Engineer: The target is an HPt domain-containing protein from Alteromonadaceae: MQEQPMVIDFDFGLRQLNGNRSLLYRLLRKFAAEYRTLDARLQVMMAEKDIANAENLVHTLKGVSGNLGCTAVYQTSRLVNEELKLGKPEPSSLKELIEQLNETIRVIEELPDDSHTPQASDAPADAKQQTLQALTQALQHHEYINDDKLNKWLAVLDFDNSHRQSLIDAVSSLEYDKALTIIEGATA

The starting minibinder is: SDSEDMIEGAAEIIDVAKEEGDPALVLQIISNFIDRAKEEGDKEAEEAFEKMYQEYAEEVENQ

Backbone model:
């Protein structure tokens, strides 16, 4: 028995958003809400013979789905988009697109709602603490930290200039244990 | 073209991200799109995303 293809490639979607799962889920939910009415919108456009707007709608769906990792919608919308460009949309291709879209929406609606259930300790009111955790985790796991990312983090963290420069030097030299020691000293 | 589709899809995502009110995150997302375009060798998309980054960074600075 063959495995069913996944409708969403979550690993791809996360990579596009720098690992920000909360944002990915919000974007996927917005995608589901925006395109829940696609079938009805396309039916109206097709009944009015408005192929140009139908093509534009499916073209945008293809681009968004491709960047979010909605692979099933991307692949089926790609075919429908080509048929609309030729003025020859096939009813079977449209049906398959709608079926894959509905399946994708169902998967999105079943996603964990952790990003919509705030905890007092997880509230975004303390951006400084969240930034410190991200920097510390990156250093502990020896993750690459480019200069632009480090500078953005340090702008939030409000270290004095001496600690800031020492930390920049340590990270640039890949001396991450030293960087962790500097952070501990600055936050004690 | 495939570059054009990627750019349009990413622009929609960036517009949604702008509505969340976190400019630093939006710039980070655009930077990731720049990095992906570089990895794929897509110079047209890379230049388009670099332009988006610059324009948004200037917009945020002037607010």
């Amino acid at each position: 028995m063959q495995e069913q293809p996944m409708v969403i490639d979550f690993d791809f979607g996360l990579r596009q958003l720098n690992g920000n799962r909360s944002l990915l889920y919000r974007l996927l939910r917005k995608f589901a809400a925006e395109y829940r009415t696609l079938d009805a919108r396309l039916q109206v456009m097709m009944a009015e013979k408005d192929i140009a707007n139908a093509e534009n709608l499916v073209h945008t769906l293809k681009g968004v789905s491709g960047n979010l990792g909605c692979t099933a919608v991307y692949q089926t919308s790609r075919l429908v988009n080509e048929e609309l460009k030729l003025g020859k949309p096939e009813p079977s291709s449209l049906k398959e697109l709608i079926e894959q879209l509905n399946e994708t929406i169902r998967v999105i609606e079943e996603l964990p709602d952790d990003s919509h259930t705030p905890q007092a300790s997880d509230a975004p009111a303390d951006a400084k603490q969240q930034t410190l955790q991200a920097l510390t985790q990156a250093l502990q796991h020896h993750e690459y930290i480019n200069d632009d990312k480090l500078n953005k983090w340090l702008a939030v963290l409000d270290f004095d200039n001496s600690h800031r420069q020492s930390l920049i030097d340590a990270v640039s030299s890949l001396e991450y244990d030293k960087a962790l020691t500097i952070i501990e000293g600055a936050t004690a | 073209s495939d570059s054009e589709d990627m750019i349009e899809g990413a622009a929609e995502i960036i517009d949604v991200a702008k509505e969340e009110g976190d400019p630093a995150l939006v710039l980070q997302i655009i930077s990731n799109f720049i990095d992906r375009a570089k990895e794929e060798g897509d110079k047209e998309a890379e230049e388009a995303f670099e332009k988006m980054y610059q324009e948004y960074a200037e917009e945020v600075e002037n607010q």

How does it sit?

Analyst: On binder helix 1, Asp5 and Glu8 hydrogen-bond to target His59, while Asp5 and Glu20 form salt bridges with target Lys62 and Arg26, respectively. Binder Ile13 and Val16 cover a patch around target Leu27. On helix 2, Leu25 and Ile29 meet target Leu23, and Arg36 reaches target Phe12 and Gln16. These structures and every shift in binding are predictions, not measurements.

Engineer: The first trial is D5A. What happens?

Analyst: It is expected to enhance affinity greatly. Binder Asp5 gives up its salt bridge to target Lys62, and Ala5 rests against target His59, hydrogen-bonding through its backbone. Binder Arg36 also gains a hydrogen bond to target Asn67. A small nonpolar group may fit here better than a carboxylate, which is costly to strip of water. This becomes the template, the design that further changes build on.

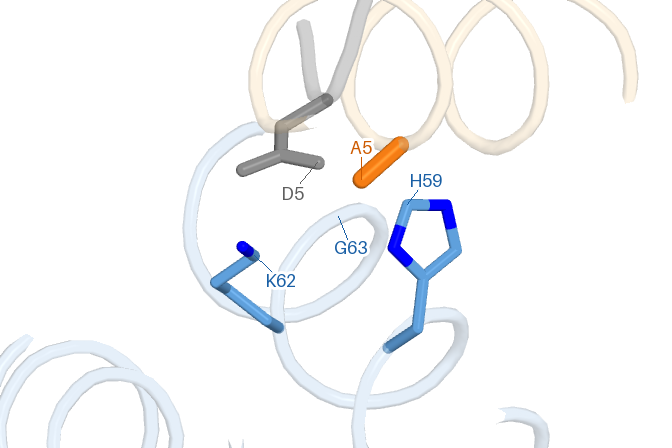
D5A beside target His59, Lys62 and Gly63, with the old side chain gray, the new one orange and target residues blue. Only one of the repeated predictions is pictured each time, with dashes for its possible hydrogen bonds; only those that persist from model to model count as bonds in the text.

Engineer: What about E12L with Q28L?

Analyst: The pair is expected to enhance affinity, and both join the template. On helix 1, Glu12 only grazes target Lys30, while Leu12 grazes target Thr60 and Val64. On helix 2, Leu28 lies against target Asn18 as glutamine does. Binder Ala5 gains contact with target Lys62. Extra nonpolar surface may help, but neither leucine can be credited alone.

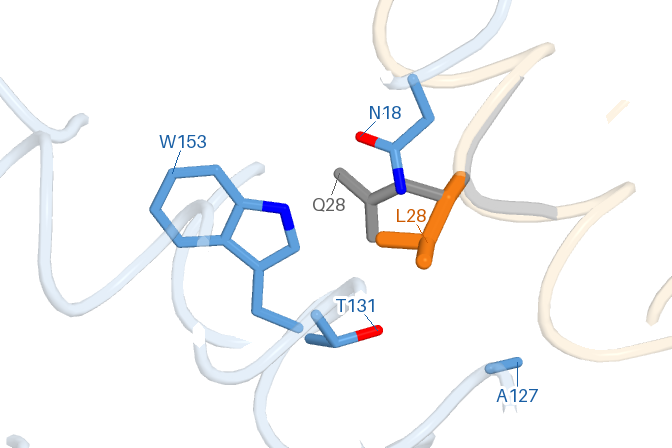
Q28L with target Asn18, Ala127, Thr131 and Trp153, the old binder overlaid on the new pose.

Engineer: And A24V?

Analyst: Affinity is expected to stay about the same, so the template stands. Ala24 on helix 2 skims target Ala127 and Val156, and valine finds no lasting partner, which suggests a peripheral position.

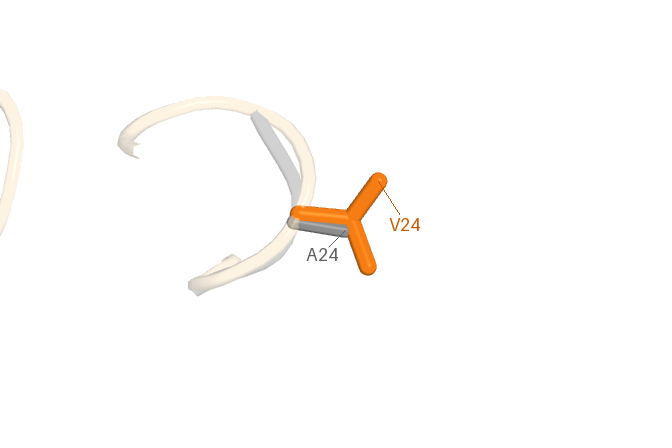
A24V, the old binder overlaid on the new pose, with no target residue near enough to draw.

Engineer: How do M6F and G9S fare together?

Analyst: They are expected to reduce affinity. On helix 1, Met6 lies over target Gly66 and Asn67, whereas Phe6 keeps only Asn67. Binder Ser9 turns glycine's faint contacts into hydrogen bonds with target Asn67 and the Gly63 backbone. However, binder Asp2 loses its salt bridge to target Arg78, and binder Ala5 leaves target Lys62. The added bulk may unseat the start of the helix.

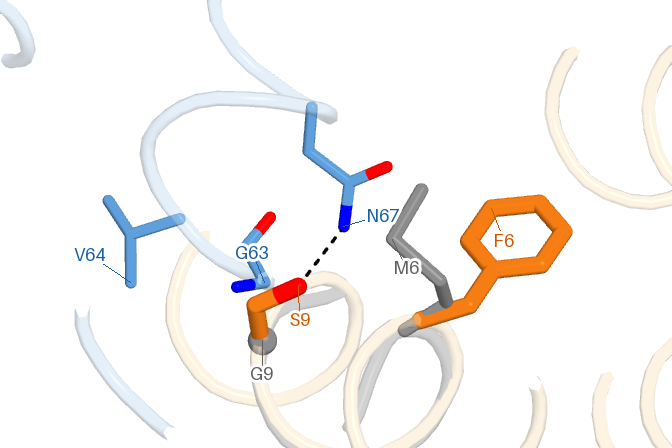
G9S and M6F with target Gly63, Val64 and Asn67, the old binder overlaid on the new pose.

Engineer: What comes of D2L with R36W?

Analyst: This trial is expected to reduce affinity sharply. Binder Asp2 pairs with target Lys62 and Arg78; leucine touches target Lys62 and Tyr74 but offers no charge. Binder Trp36 stays against target Phe12 and Asn67, yet lacks arginine's hydrogen bond to the latter. Either polar loss could be responsible.

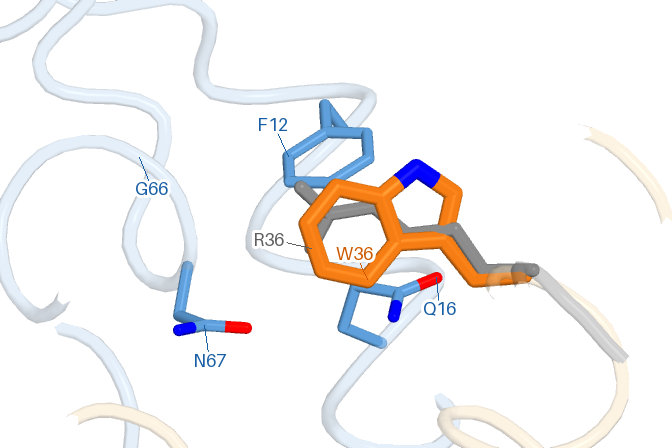
R36W with target Phe12, Gln16, Gly66 and Asn67, the old binder overlaid on the new pose.

Engineer: What does M6Y do?

Analyst: It is expected to reduce affinity greatly. Binder Tyr6 keeps the backbone hydrogen bond to target Asn67 but loses methionine's contact with target Gly66. Again, binder Asp2 and Ala5 part from target Arg78 and Lys62, respectively. With this change isolated, an aromatic ring looks poorly shaped for the surface at target Gly66.

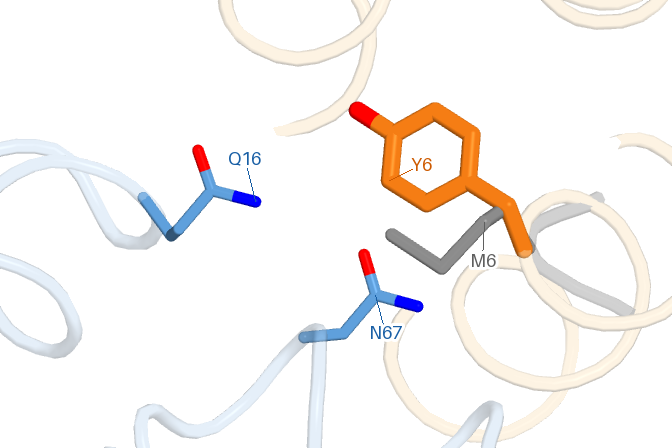
M6Y with target Gln16 and Asn67, the old binder overlaid on the new pose.

Engineer: And E4D?

Analyst: That is expected to leave affinity essentially unchanged, and is not kept. Either acid at this helix 1 position only brushes target His59, so its length probably matters little.

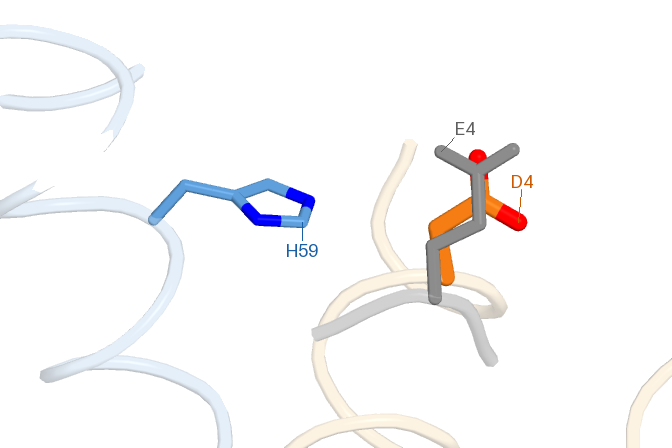
E4D beside target His59.

Engineer: How about N32Y?

Analyst: Tyrosine is expected to reduce affinity by a wide margin. Asn32 on helix 2 hydrogen-bonds to the backbone of target Arg15, whereas the ring leans on target Gln16 and Asn18. The binder shifts, losing the contact between its Phe33 and target Gln16, along with the salt bridge to target Arg78. The site seems to suit a compact polar group.

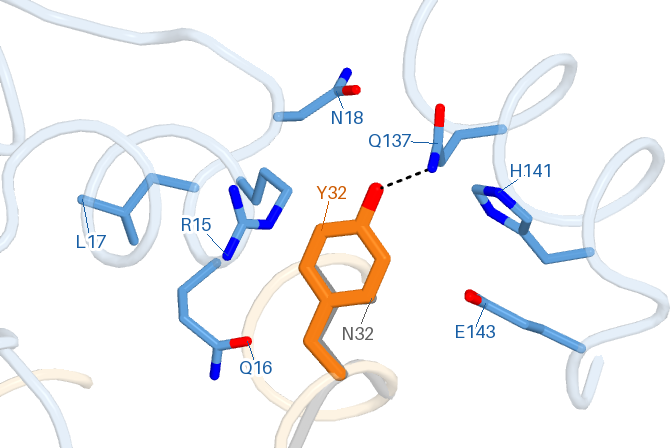
N32Y with target Arg15, Gln16, Leu17, Asn18, Gln137, His141 and Glu143, the old binder overlaid on the new pose.

Engineer: What happens with D35P?

Analyst: It is expected to reduce affinity steeply. Binder Asp35 forms a salt bridge with target Lys149, while proline holds on to nothing, and the binder moves. Proline also lacks the backbone amide hydrogen that a helix relies on, so distortion of helix 2 may compound the lost charge.

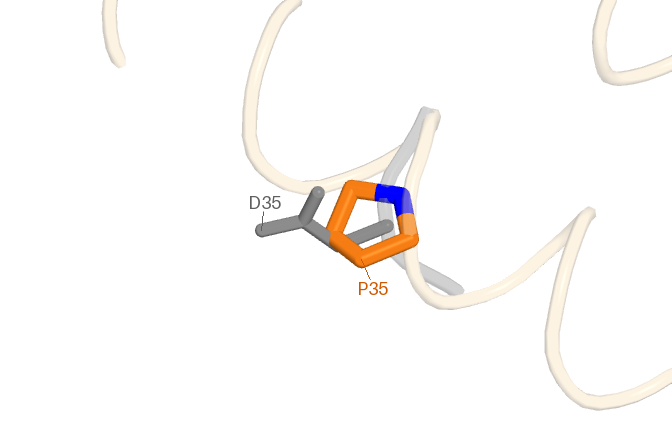
D35P, the old binder overlaid on the new pose, with no target residue near enough to draw.

Engineer: And L25Y with S31K?

Analyst: Expected affinity is about level, so neither is adopted. Where binder Leu25 makes only glancing contacts, Tyr25 hydrogen-bonds to target Asn20 and the Leu17 backbone and meets target Leu23 and Tyr144. Binder Lys31 loses serine's light touch on target Lys149, and binder Asn32 trades the backbone of target Arg15 for that of Gln16. Gains and losses may cancel.

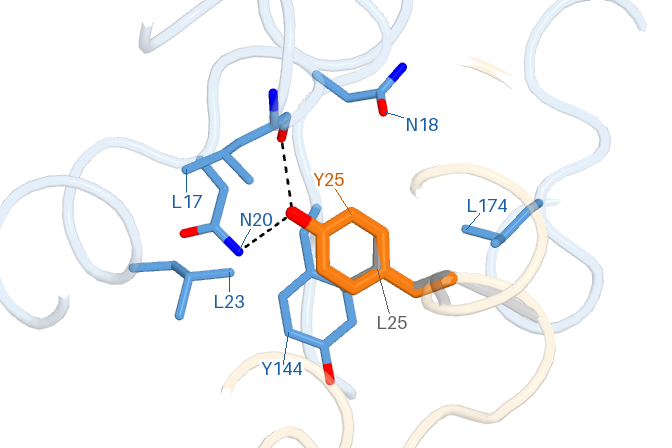
L25Y with target Leu17, Asn18, Asn20, Leu23, Tyr144 and Leu174, the old binder overlaid on the new pose.

Engineer: What does M6I do?

Analyst: It is expected to enhance affinity, and it enters the template. Binder Ile6 retains methionine's contacts with target Gly66 and Asn67, including the backbone hydrogen bond. Elsewhere, binder Asn32 gains a hydrogen bond to target Asn18, and binder Arg36 settles against target Gln16. The local contacts don't explain the gain; perhaps the less flexible isoleucine gives up less freedom on binding while fitting where rings do not.

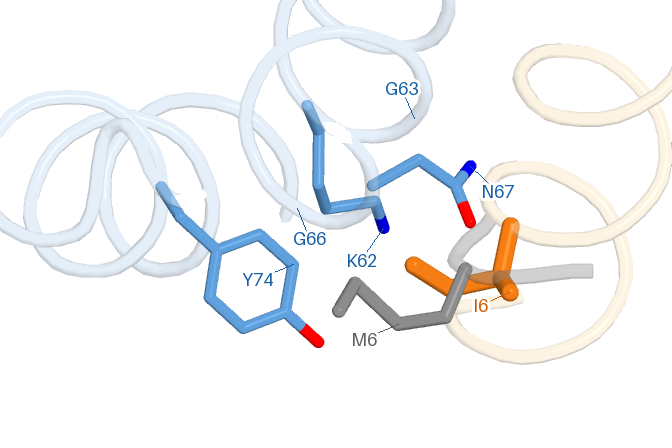
M6I with target Lys62, Gly63, Gly66, Asn67 and Tyr74.

Engineer: How does V16E fare?

Analyst: No real difference in affinity is expected, and valine stays. Binder Val16 rests on target Leu27 and Lys30. Glutamate preserves that and adds salt bridges to target Arg26 and Lys30, but binder Ile13 loses target Leu27. Exposed salt bridges compete with water, so their benefit may merely offset the lost packing.

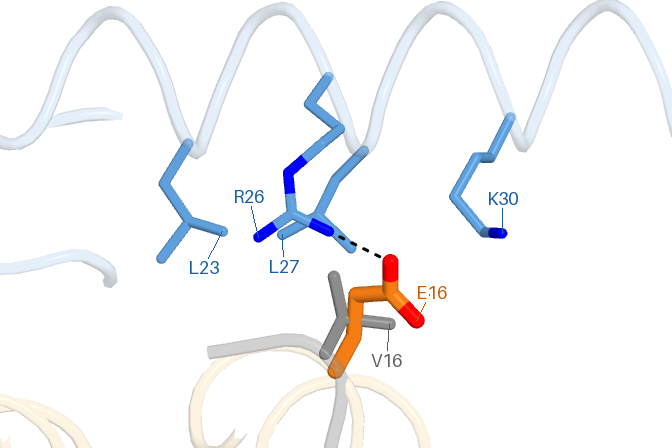
V16E with target Leu23, Arg26, Leu27 and Lys30.

Engineer: What about I6Y with L28H?

Analyst: Together they are expected to reduce affinity greatly. Binder Tyr6 lacks isoleucine's contact with target Gly66. Binder His28 adds a hydrogen bond to target Asn18 but gives up leucine's contact with target Val156, and binder Asn32 loses its own bond to that asparagine. The earlier M6Y result makes tyrosine a likely cause, leaving histidine's share unknown.

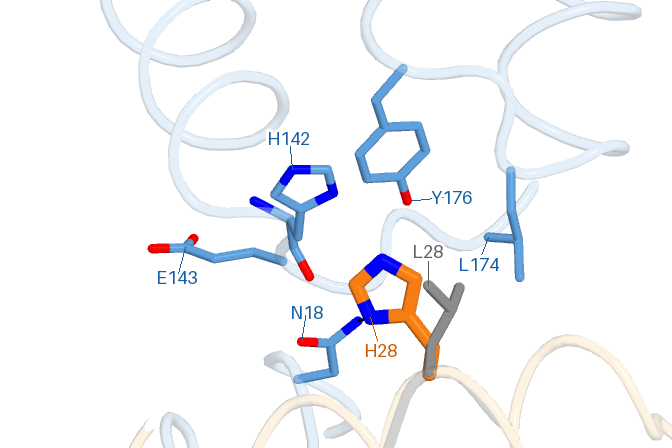
L28H with target Asn18, His142, Glu143, Leu174 and Tyr176, the old binder overlaid on the new pose.

Engineer: And I29R with D35Q?

Analyst: These changes are expected to reduce affinity severely. In the template, Ile29 sits against target Leu17 and Asp35 against target Lys149. The variant cannot be placed reliably, so its contacts are unknown. Putting a charge beside leucine and removing one beside lysine are both plausible costs.

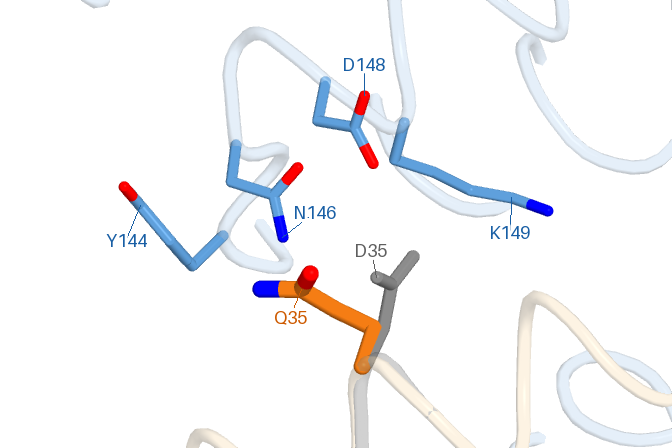
D35Q with target Tyr144, Asn146, Asp148 and Lys149, the variant overlaid on the template's pose.

Engineer: What comes of E8K with E19P?

Analyst: The combination is expected to reduce affinity. Binder Lys8 exchanges glutamate's hydrogen bond to target His59 for bonds to target Asn56 and Thr60. Binder Pro19 removes a salt bridge to target Arg26, which also loses its bond to the backbone of binder Val16. Proline may disturb helix 1, though the trial doesn't separate the changes.

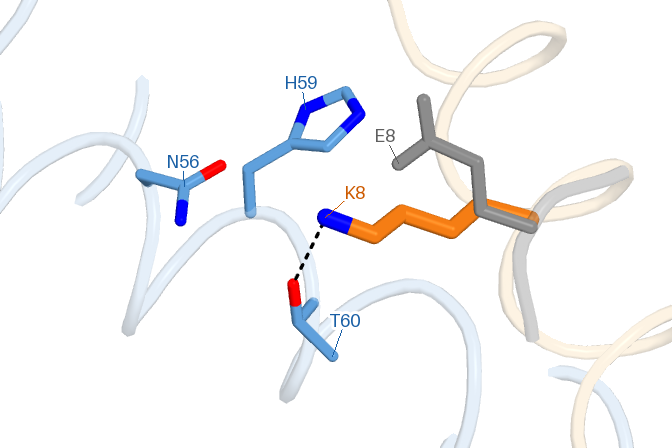
E8K with target Asn56, His59 and Thr60.

Engineer: How about D2Y with V16D?

Analyst: This pair is expected to reduce affinity. Binder Tyr2 forfeits aspartate's salt bridges to target Lys62 and Arg78 and finds no stable replacement. Binder Asp16 keeps valine's contacts and pairs with target Lys30, but binder Ile13 comes away from target Leu27. Since glutamate at position 16 is tolerated, losing Asp2 seems the likelier cause, although the shorter acid could contribute.

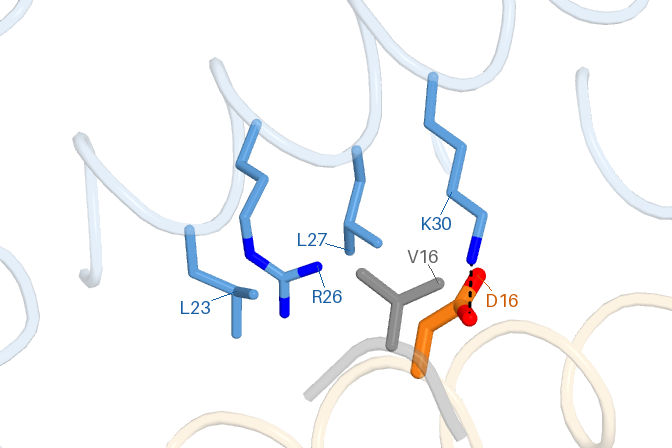
V16D with target Leu23, Arg26, Leu27 and Lys30.

Engineer: Which design comes out best overall?

Analyst: The template carrying D5A, E12L, Q28L and M6I. Its interface is modelled with confidence, and together these changes are expected to enhance affinity greatly over the start. Its sequence is: SDSEAIIEGAALIIDVAKEEGDPALVLLIISNFIDRAKEEGDKEAEEAFEKMYQEYAEEVENQ

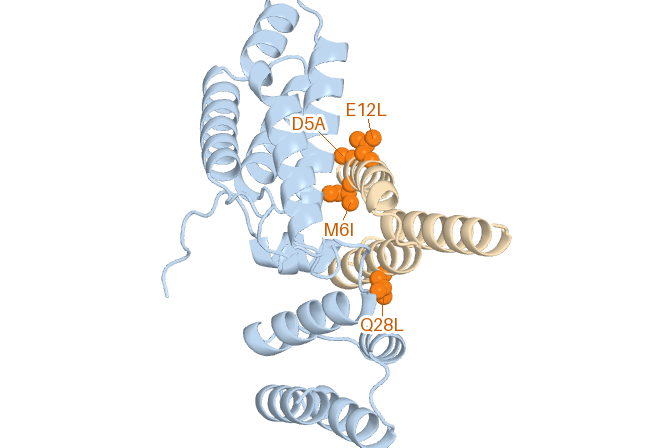
The whole final complex, target pale blue and binder pale orange, with side chains that differ from the start as orange spheres.

Engineer: So what does this target want from a binder?

Analyst: On helix 1, the predictions favor nonpolar side chains flanked by acids. The clearest evidence, from single changes, supports a small Ala5 against target His59 and an aliphatic Ile6 over target Gly66 and Asn67. Binder Ile13 and Val16 cover target Leu27. Among the binder's acids, Asp2 faces target Lys62 and Arg78, Glu8 bonds to target His59, and Glu19 and Glu20 pair with target Arg26, though none is tested alone.

On helix 2, they favor a compact polar Asn32 beside target Arg15, Gln16 and Asn18, and Asp35 near target Lys149. Paired changes also suggest keeping Ile29 on target Leu17, Arg36 at target Phe12 and Asn67, and leucines at binder positions 12 and 28.

They disfavor aromatic rings at binder position 6, tyrosine at 32, proline within these helices, and probably the loss of Asp2. New hydrogen bonds or salt bridges bring no predicted gain in the trials where established contacts give way around them.